Mutating a minibinder against a bacterial DNA alkylation repair enzyme

The target is a bacterial DNA alkylation repair enzyme, or possibly one domain of it: MTTNYTKYANTLKQHLIDLSTPGKAEASRRYFPHGIVCVGANAADIKFVVKHFLESYPKLTPEQLLAITETVLERAEYSEEKMVAYGLINKQVKKHYDDTLLQRFRYWLENYANNWALVDDLCIKTLFNFLMARPHLIEHTKDWAHSDVSWCRRASNVAWVKFIKRKIGKTEYTLDKKLIFENCTLLLSDQDEFVQKSIGWLLKVTTAEHEQDVLAFIEKNAKNMPRGTIRYALEKVDPEVRLKVLRG

The starting binder is: SEARKRAKELKDKLSDEDKELIRKALPDGVDMVDVIEKYDLLGLAGLDPKYLVYYIVNIGDFDDDDDDD

Modelled complex:
Amino acid sequence: MTTNYTKYANTLKQHLIDLSTPGKAEASRRYFPHGIVCVGANAADIKFVVKHFLESYPKLTPEQLLAITETVLERAEYSEEKMVAYGLINKQVKKHYDDTLLQRFRYWLENYANNWALVDDLCIKTLFNFLMARPHLIEHTKDWAHSDVSWCRRASNVAWVKFIKRKIGKTEYTLDKKLIFENCTLLLSDQDEFVQKSIGWLLKVTTAEHEQDVLAFIEKNAKNMPRGTIRYALEKVDPEVRLKVLRG
Amino acid sequence: SEARKRAKELKDKLSDEDKELIRKALPDGVDMVDVIEKYDLLGLAGLDPKYLVYYIVNIGDFDDDDDDD
Repeated sequence: MTTNYTKYANTLKQHLIDLSTPGKAEASRRYFPHGIVCVGANAADIKFVVKHFLESYPKLTPEQLLAITETVLERAEYSEEKMVAYGLINKQVKKHYDDTLLQRFRYWLENYANNWALVDDLCIKTLFNFLMARPHLIEHTKDWAHSDVSWCRRASNVAWVKFIKRKIGKTEYTLDKKLIFENCTLLLSDQDEFVQKSIGWLLKVTTAEHEQDVLAFIEKNAKNMPRGTIRYALEKVDPEVRLKVLRG
Repeated sequence: SEARKRAKELKDKLSDEDKELIRKALPDGVDMVDVIEKYDLLGLAGLDPKYLVYYIVNIGDFDDDDDDD
């Protein structure tokens, strides 16, 4: 017997609208040169909507919450609705669901993400928590670099920004640096500006662990890299070293 | 700490308008420098600190009510 989840999607949407203001919507739009459809809810509003919903419906199972997330994503008018949808399962993904949820994250990136903020929100929160419980899957997101959808290609880099080197449980996880540079190499010629910026972001966080390797990568590939991407990648590196690389 | 010193420097580079946006978005009692430090450690500041403002205000994660490592 399948529960009709449209009523939950409508409840979540109305709650977002009730907390939204035109001023917050206008403040958001300046960060999206290609536009954003937003209603004017900020991170605190979104967190409150999720918390209030979960407290109002404490008997919903993890499977029902996932089904509600899918329903909200499919029906969403506003960018904030998609962030709410991701948030509904954020506290569930460590202990519930199985490895096949990674395939749903890819589907959402390819079909429901239409701006850079939706990619980053998913990757640094709900996807991050899912991968913290399933480190064997961290390397599997490399396949997202081959997607026909730019947001999914961006996610192939952003999914890794918190995994360069970190504790996972009792062990220390270090992402294989060969994969980092292979992914950056694959995407060097990508025409999408937000994919290009994701290369810069991934290289930037990689400098904390592998600075000399990042410098070597950039020196080898500088003629094929936008100068803005190089500047972003080297932002935390010694200014004299950065200047030398930018002139070479 | 060096990370906190850098966070203070990043705060000083923000416009008054951007600081006000962050202050309005933060729960009462949350130190703006602590939040900037957290987001800078994620690599989000870039060359243009306005995107740090967007992440703090619109992506957020200010409450630490889940401390699962």

All structures and effects described here come from computational prediction, and real binding may differ.

What happens when the starting binder receives Y54->L/D65->Q? Predicted affinity decreases sharply, and the variant cannot be placed reliably on the target. Binder Y54, in helix 4, originally nestles among target Y31, F32, W116 and A117, while loop residue D65 forms a salt bridge with target K91. Leucine may fill that aromatic patch poorly, though this pair does not separate the mutations.

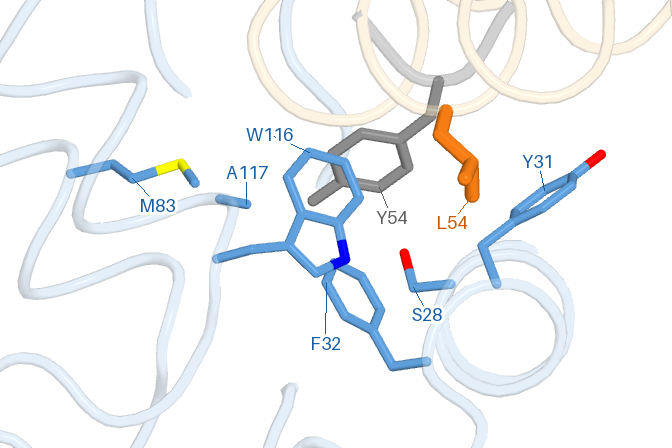
Y54->L, with the old side chain in gray, the new one in orange, and target residues including Y31, F32 and W116 in blue. In every panel, a dashed line is a polar contact in that particular model; the text goes by what most predictions agree on, which may be fewer bonds.

How does D28->N/Y55->L fare? It is predicted to weaken binding greatly, leaving no dependable model of the complex. Binder D28, in a loop, has no stable target contact, whereas Y55 in helix 4 lies against target W116 and D120 and hydrogen bonds to D120. Leucine lacks both the ring and the hydroxyl, making it the likelier cause.

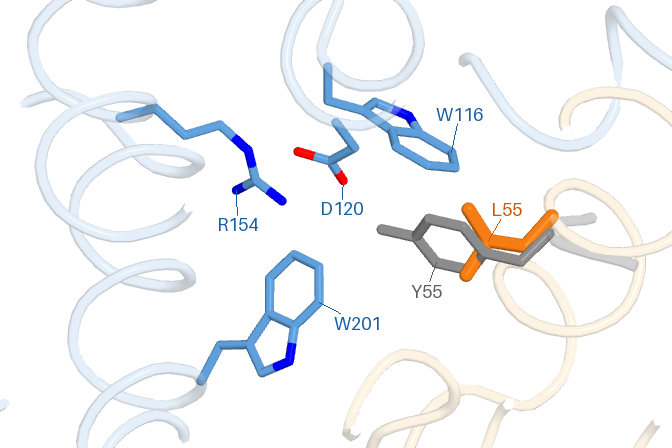
Y55->L beside target W116, D120, R154 and W201.

What if the pair is A45->S/Y55->L? This is also predicted to be very harmful, and the binder's placement is again uncertain. Binder A45, in a loop, only grazes target K204 beforehand, so suspicion falls on the shared loss of Y55.

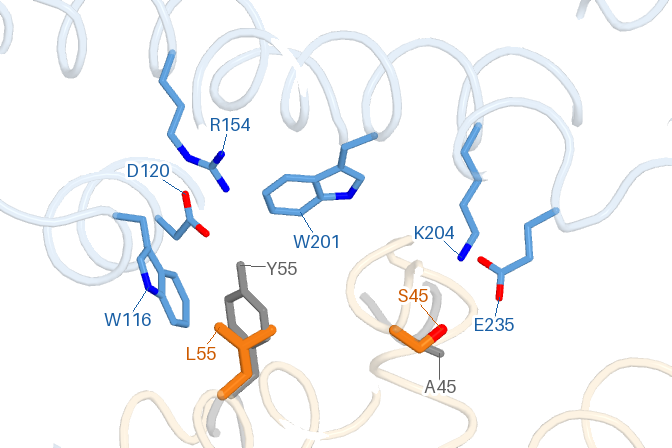
A45->S/Y55->L with target W116, D120, W201 and K204.

What does L42->V/L47->H do? It is predicted to be harmless but no help, and is not kept. In helix 3, binder V42 loses leucine's packing against target K162 and its backbone hydrogen bond to W201. In possible compensation, binder loop residue H47 rests on target G228 and Y232 and makes a backbone hydrogen bond to E235, while binder G43 gains one to target W201.

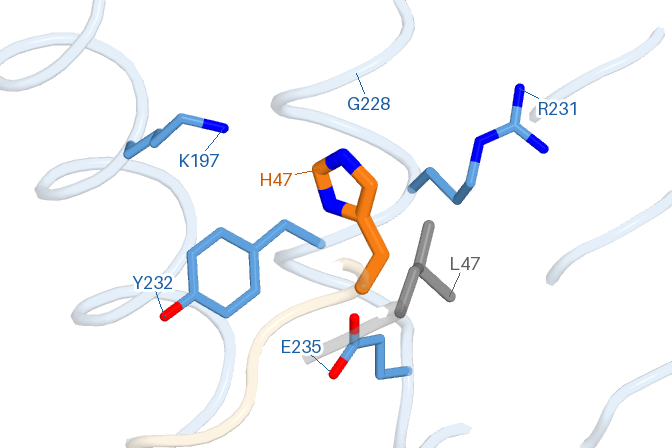
L47->H near target G228, Y232 and E235.

How does the binder respond to G46->Y/K50->M? The pair is expected to reduce affinity greatly, and no trustworthy binding arrangement emerges. Binder G46 sits in a loop skimming target K204, Y232 and E235, and K50 in helix 4 leans on target Y31. Replacing flexible glycine with a bulky ring could distort the loop, but either mutation may be responsible.

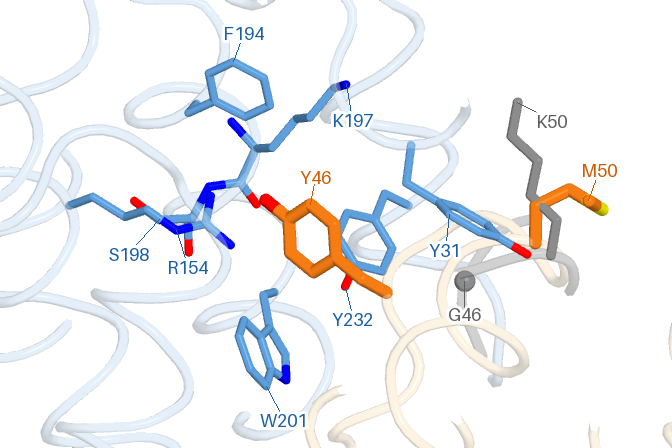
G46->Y/K50->M overlaid on the earlier design's pose, with target Y31, K197, W201 and Y232.

What follows from the loop mutations G60->A/D65->Q? Predicted affinity is essentially unchanged, so the starting binder remains the parent. Binder G60's backbone hydrogen bond to target K125 and D65's salt bridge to target K91 disappear, while new contacts include a salt bridge from binder D61 to target K47. Tolerance of Q65 here suggests that Y54->L drove the first variant's decline.

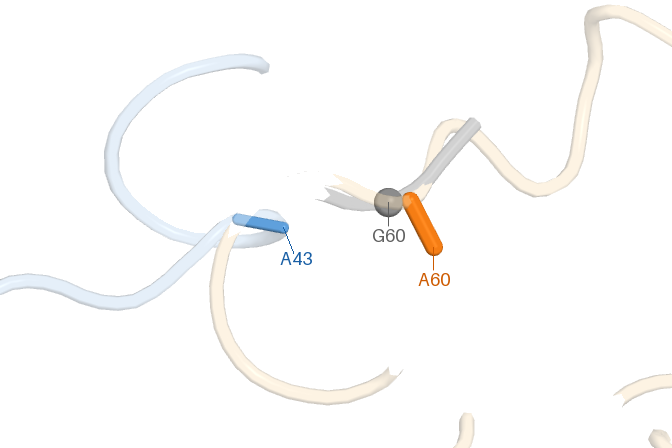
G60->A next to target A43.

What about K50->F/Y55->L, both in helix 4? The combination is predicted to impair binding severely. The parent's K50 meets target Y31 and its Y55 meets target W116 and D120, but the variant's position is too uncertain to assign contacts. Y55->L has now fared badly with three different partners, so little can be concluded about F50.

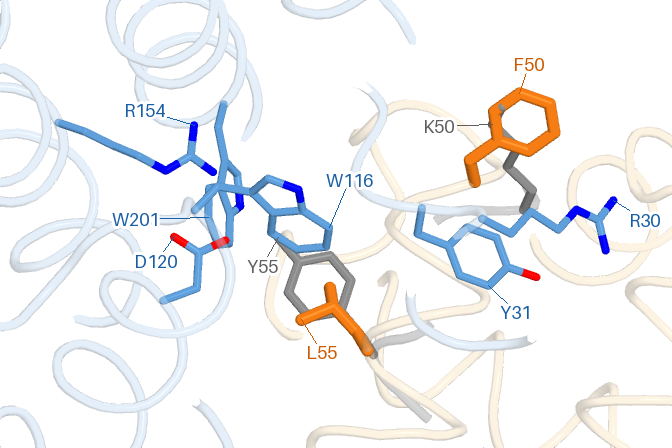
K50->F/Y55->L with target R30, Y31, W116 and D120.

How does Y54->L/I59->Y compare with the parent? Predicted affinity decreases steeply, with no convincing complex. In helix 4, binder I59 normally presses against target D121 and makes a backbone hydrogen bond to K125. Tyrosine might crowd that spot, although removing the binder's Y54 ring could be explanation enough.

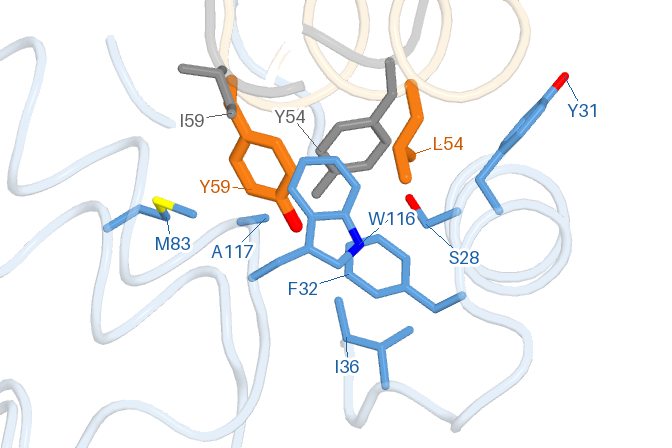
Y54->L/I59->Y among target Y31, F32, I36, W116 and A117.

What is the effect of D18->L/L47->K? It is predicted to weaken binding, and the parent stays. Leucine cannot maintain the salt bridge from binder D18, in helix 2, to target R30, and binder K47 only brushes target E235. Binder R6 also loses its salt bridge to E235. New contacts, including a salt bridge between binder D61 and target K162, apparently do not compensate.

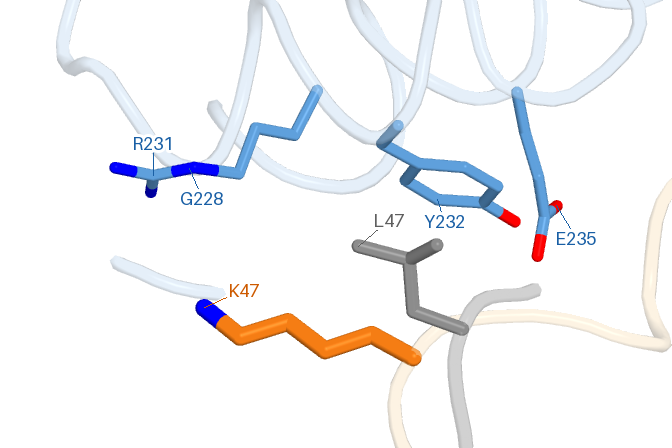
L47->K near target R231, Y232 and E235.

What comes of L44->V/L47->S, in the loop before helix 4? This variant is predicted to improve binding and becomes the parent. Binder V44 sits against target W201 as leucine did, S47 gives up a faint contact with target Y232, and binder Y55 gains packing against target I124. Smaller side chains may let the loop settle better, but neither mutation can be credited alone.

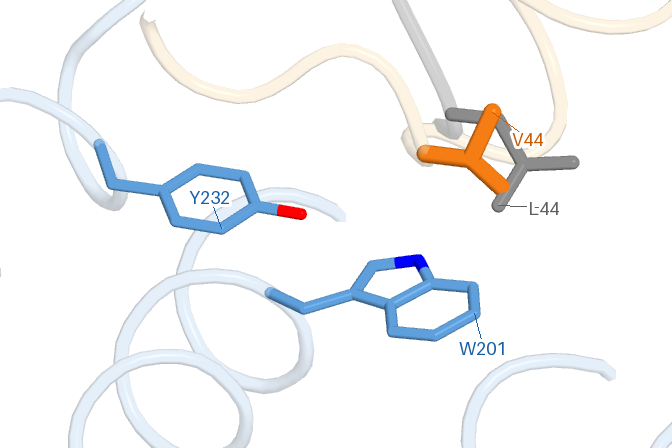
L44->V beside target W201 and Y232.

How does K5->E/K50->F affect this parent? It is expected to enhance affinity, and both mutations are carried forward. Binder position 5, in helix 1, has no lasting target contact before or after. F50 covers target R30 as well as Y31, plausibly because a flat ring suits both arginine and tyrosine, though E5 may contribute. This further implicates Y55->L in the earlier pairing with F50.

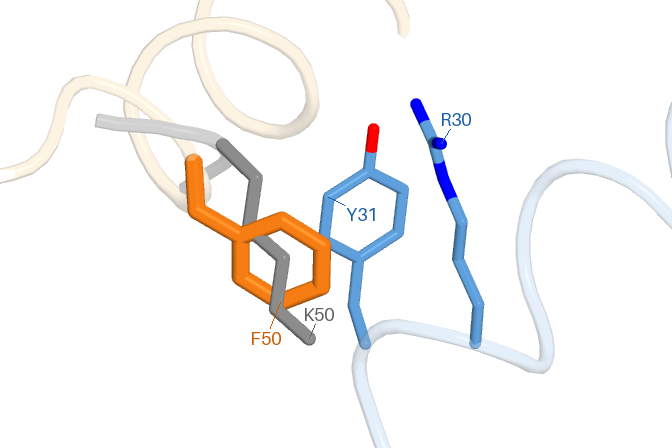
K50->F with target R30 and Y31.

What does D18->E/L41->E change? Predicted affinity stays about level, and the variant is set aside. Binder E18 keeps its charge but loses the salt bridge to target R30, while position 41 in helix 3 remains at the fringe of target K236. A new backbone hydrogen bond from binder V44 to target Y232 may offset any cost.

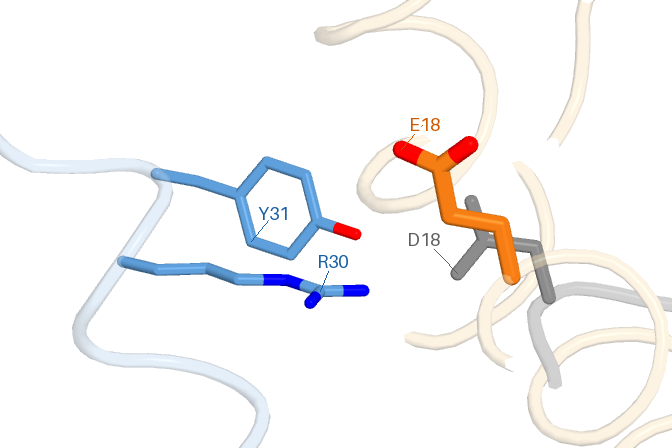
D18->E near target R30 and Y31.

Where does V44->F/Y51->M lead? It is predicted to be very harmful and is dropped. Binder F44 retains target W201 and adds I124, and M51 in helix 4 still lies against target Y31 and W116. These contacts do not explain the decline. Phenylalanine may be too large, or methionine a poor substitute for a ring between aromatic neighbors.

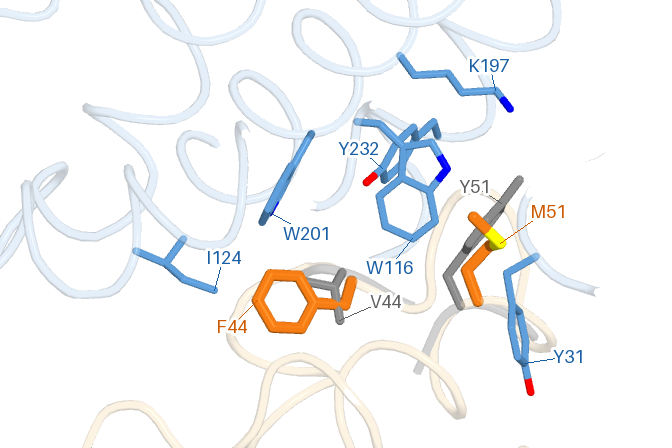
V44->F/Y51->M with target Y31, W116, I124 and W201.

How does Y55->F/V57->I, in helix 4, turn out? Predicted affinity decreases greatly, so the parent is retained. Binder F55 keeps tyrosine's packing and adds target W201, but cannot hydrogen bond to target D120. Binder I57 preserves the backbone hydrogen bond with target A43, while binder Y51 loses its packing against target Y31. The missing hydroxyl is a plausible cause, consistent with the Y55->L variants, although I57 may share the blame.

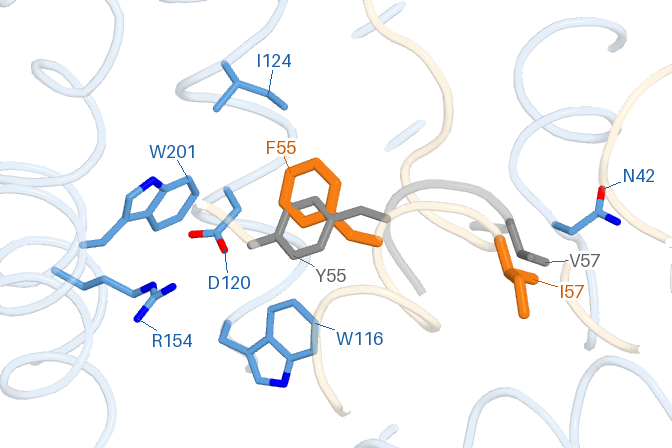
Y55->F/V57->I with target N42, W116, D120 and W201.

What results from D18->E/E20->K, in helix 2? The pair is predicted to strengthen binding and is kept. Neither new residue contacts the target consistently, and the salt bridge to target R30 is lost, so local contacts offer no explanation. Farther away, binder D63 gains hydrogen bonds to target N129 and K162, and binder D64 gains one to target R166, suggesting an indirect benefit through the tail.

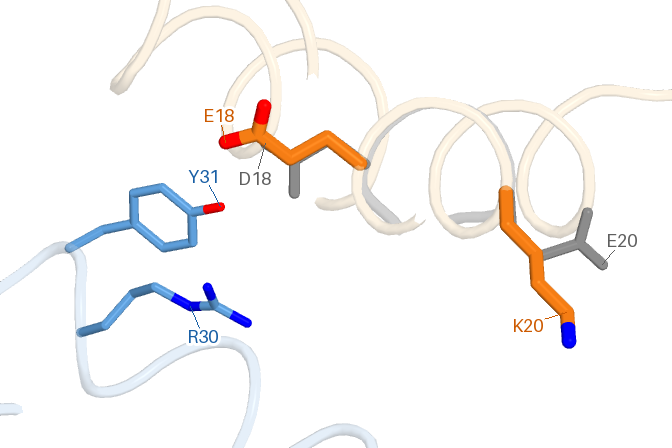
D18->E/E20->K near target R30 and Y31.

The best design overall carries K5->E/D18->E/E20->K/L44->V/L47->S/K50->F, has a confidently modelled interface, and is predicted to bind far better than the start: SEARERAKELKDKLSDEEKKLIRKALPDGVDMVDVIEKYDLLGVAGSDPFYLVYYIVNIGDFDDDDDDD

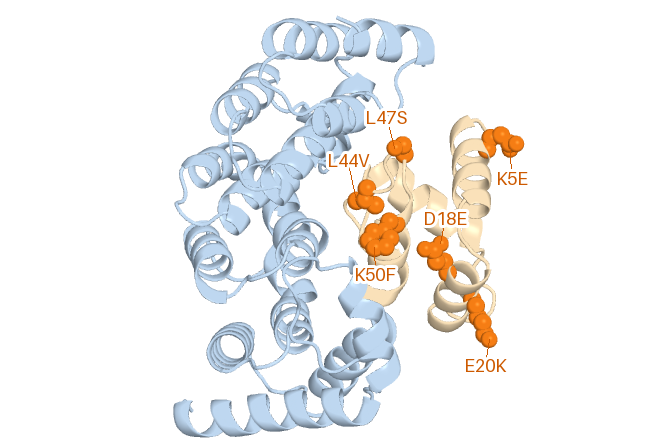
The whole final complex, with the target in pale blue, the binder in pale orange and the mutated side chains as orange spheres.

For this target, the predictions favor an aromatic face on binder helix 4: F50 against target R30 and Y31, Y51 against target Y31 and W116, and Y54 among target Y31, F32 and W116. Binder position 55 appears to need tyrosine, whose hydroxyl reaches target D120. Every variant replacing Y51, Y54 or Y55 has much lower predicted affinity, although each also carries a second mutation.

Around that face, the favored design places aliphatic L42 and V44 on target W201, and uses backbone hydrogen bonds from G43, V57 and I59 to target K204, A43 and K125, respectively. Acidic binder D40 pairs with target K236. In the tail, binder F62 lies against target I124, K125 and K162, followed by aspartates that supply hydrogen bonds.

The predictions favor keeping binder positions 44, 46 and 47 compact, and they allow the loss of the salt bridges to target R30 and K91 in some combinations. They argue against removing the interface tyrosines and, more tentatively, against large rings at binder positions 44, 46 and 59 or the pairing of L18 with K47.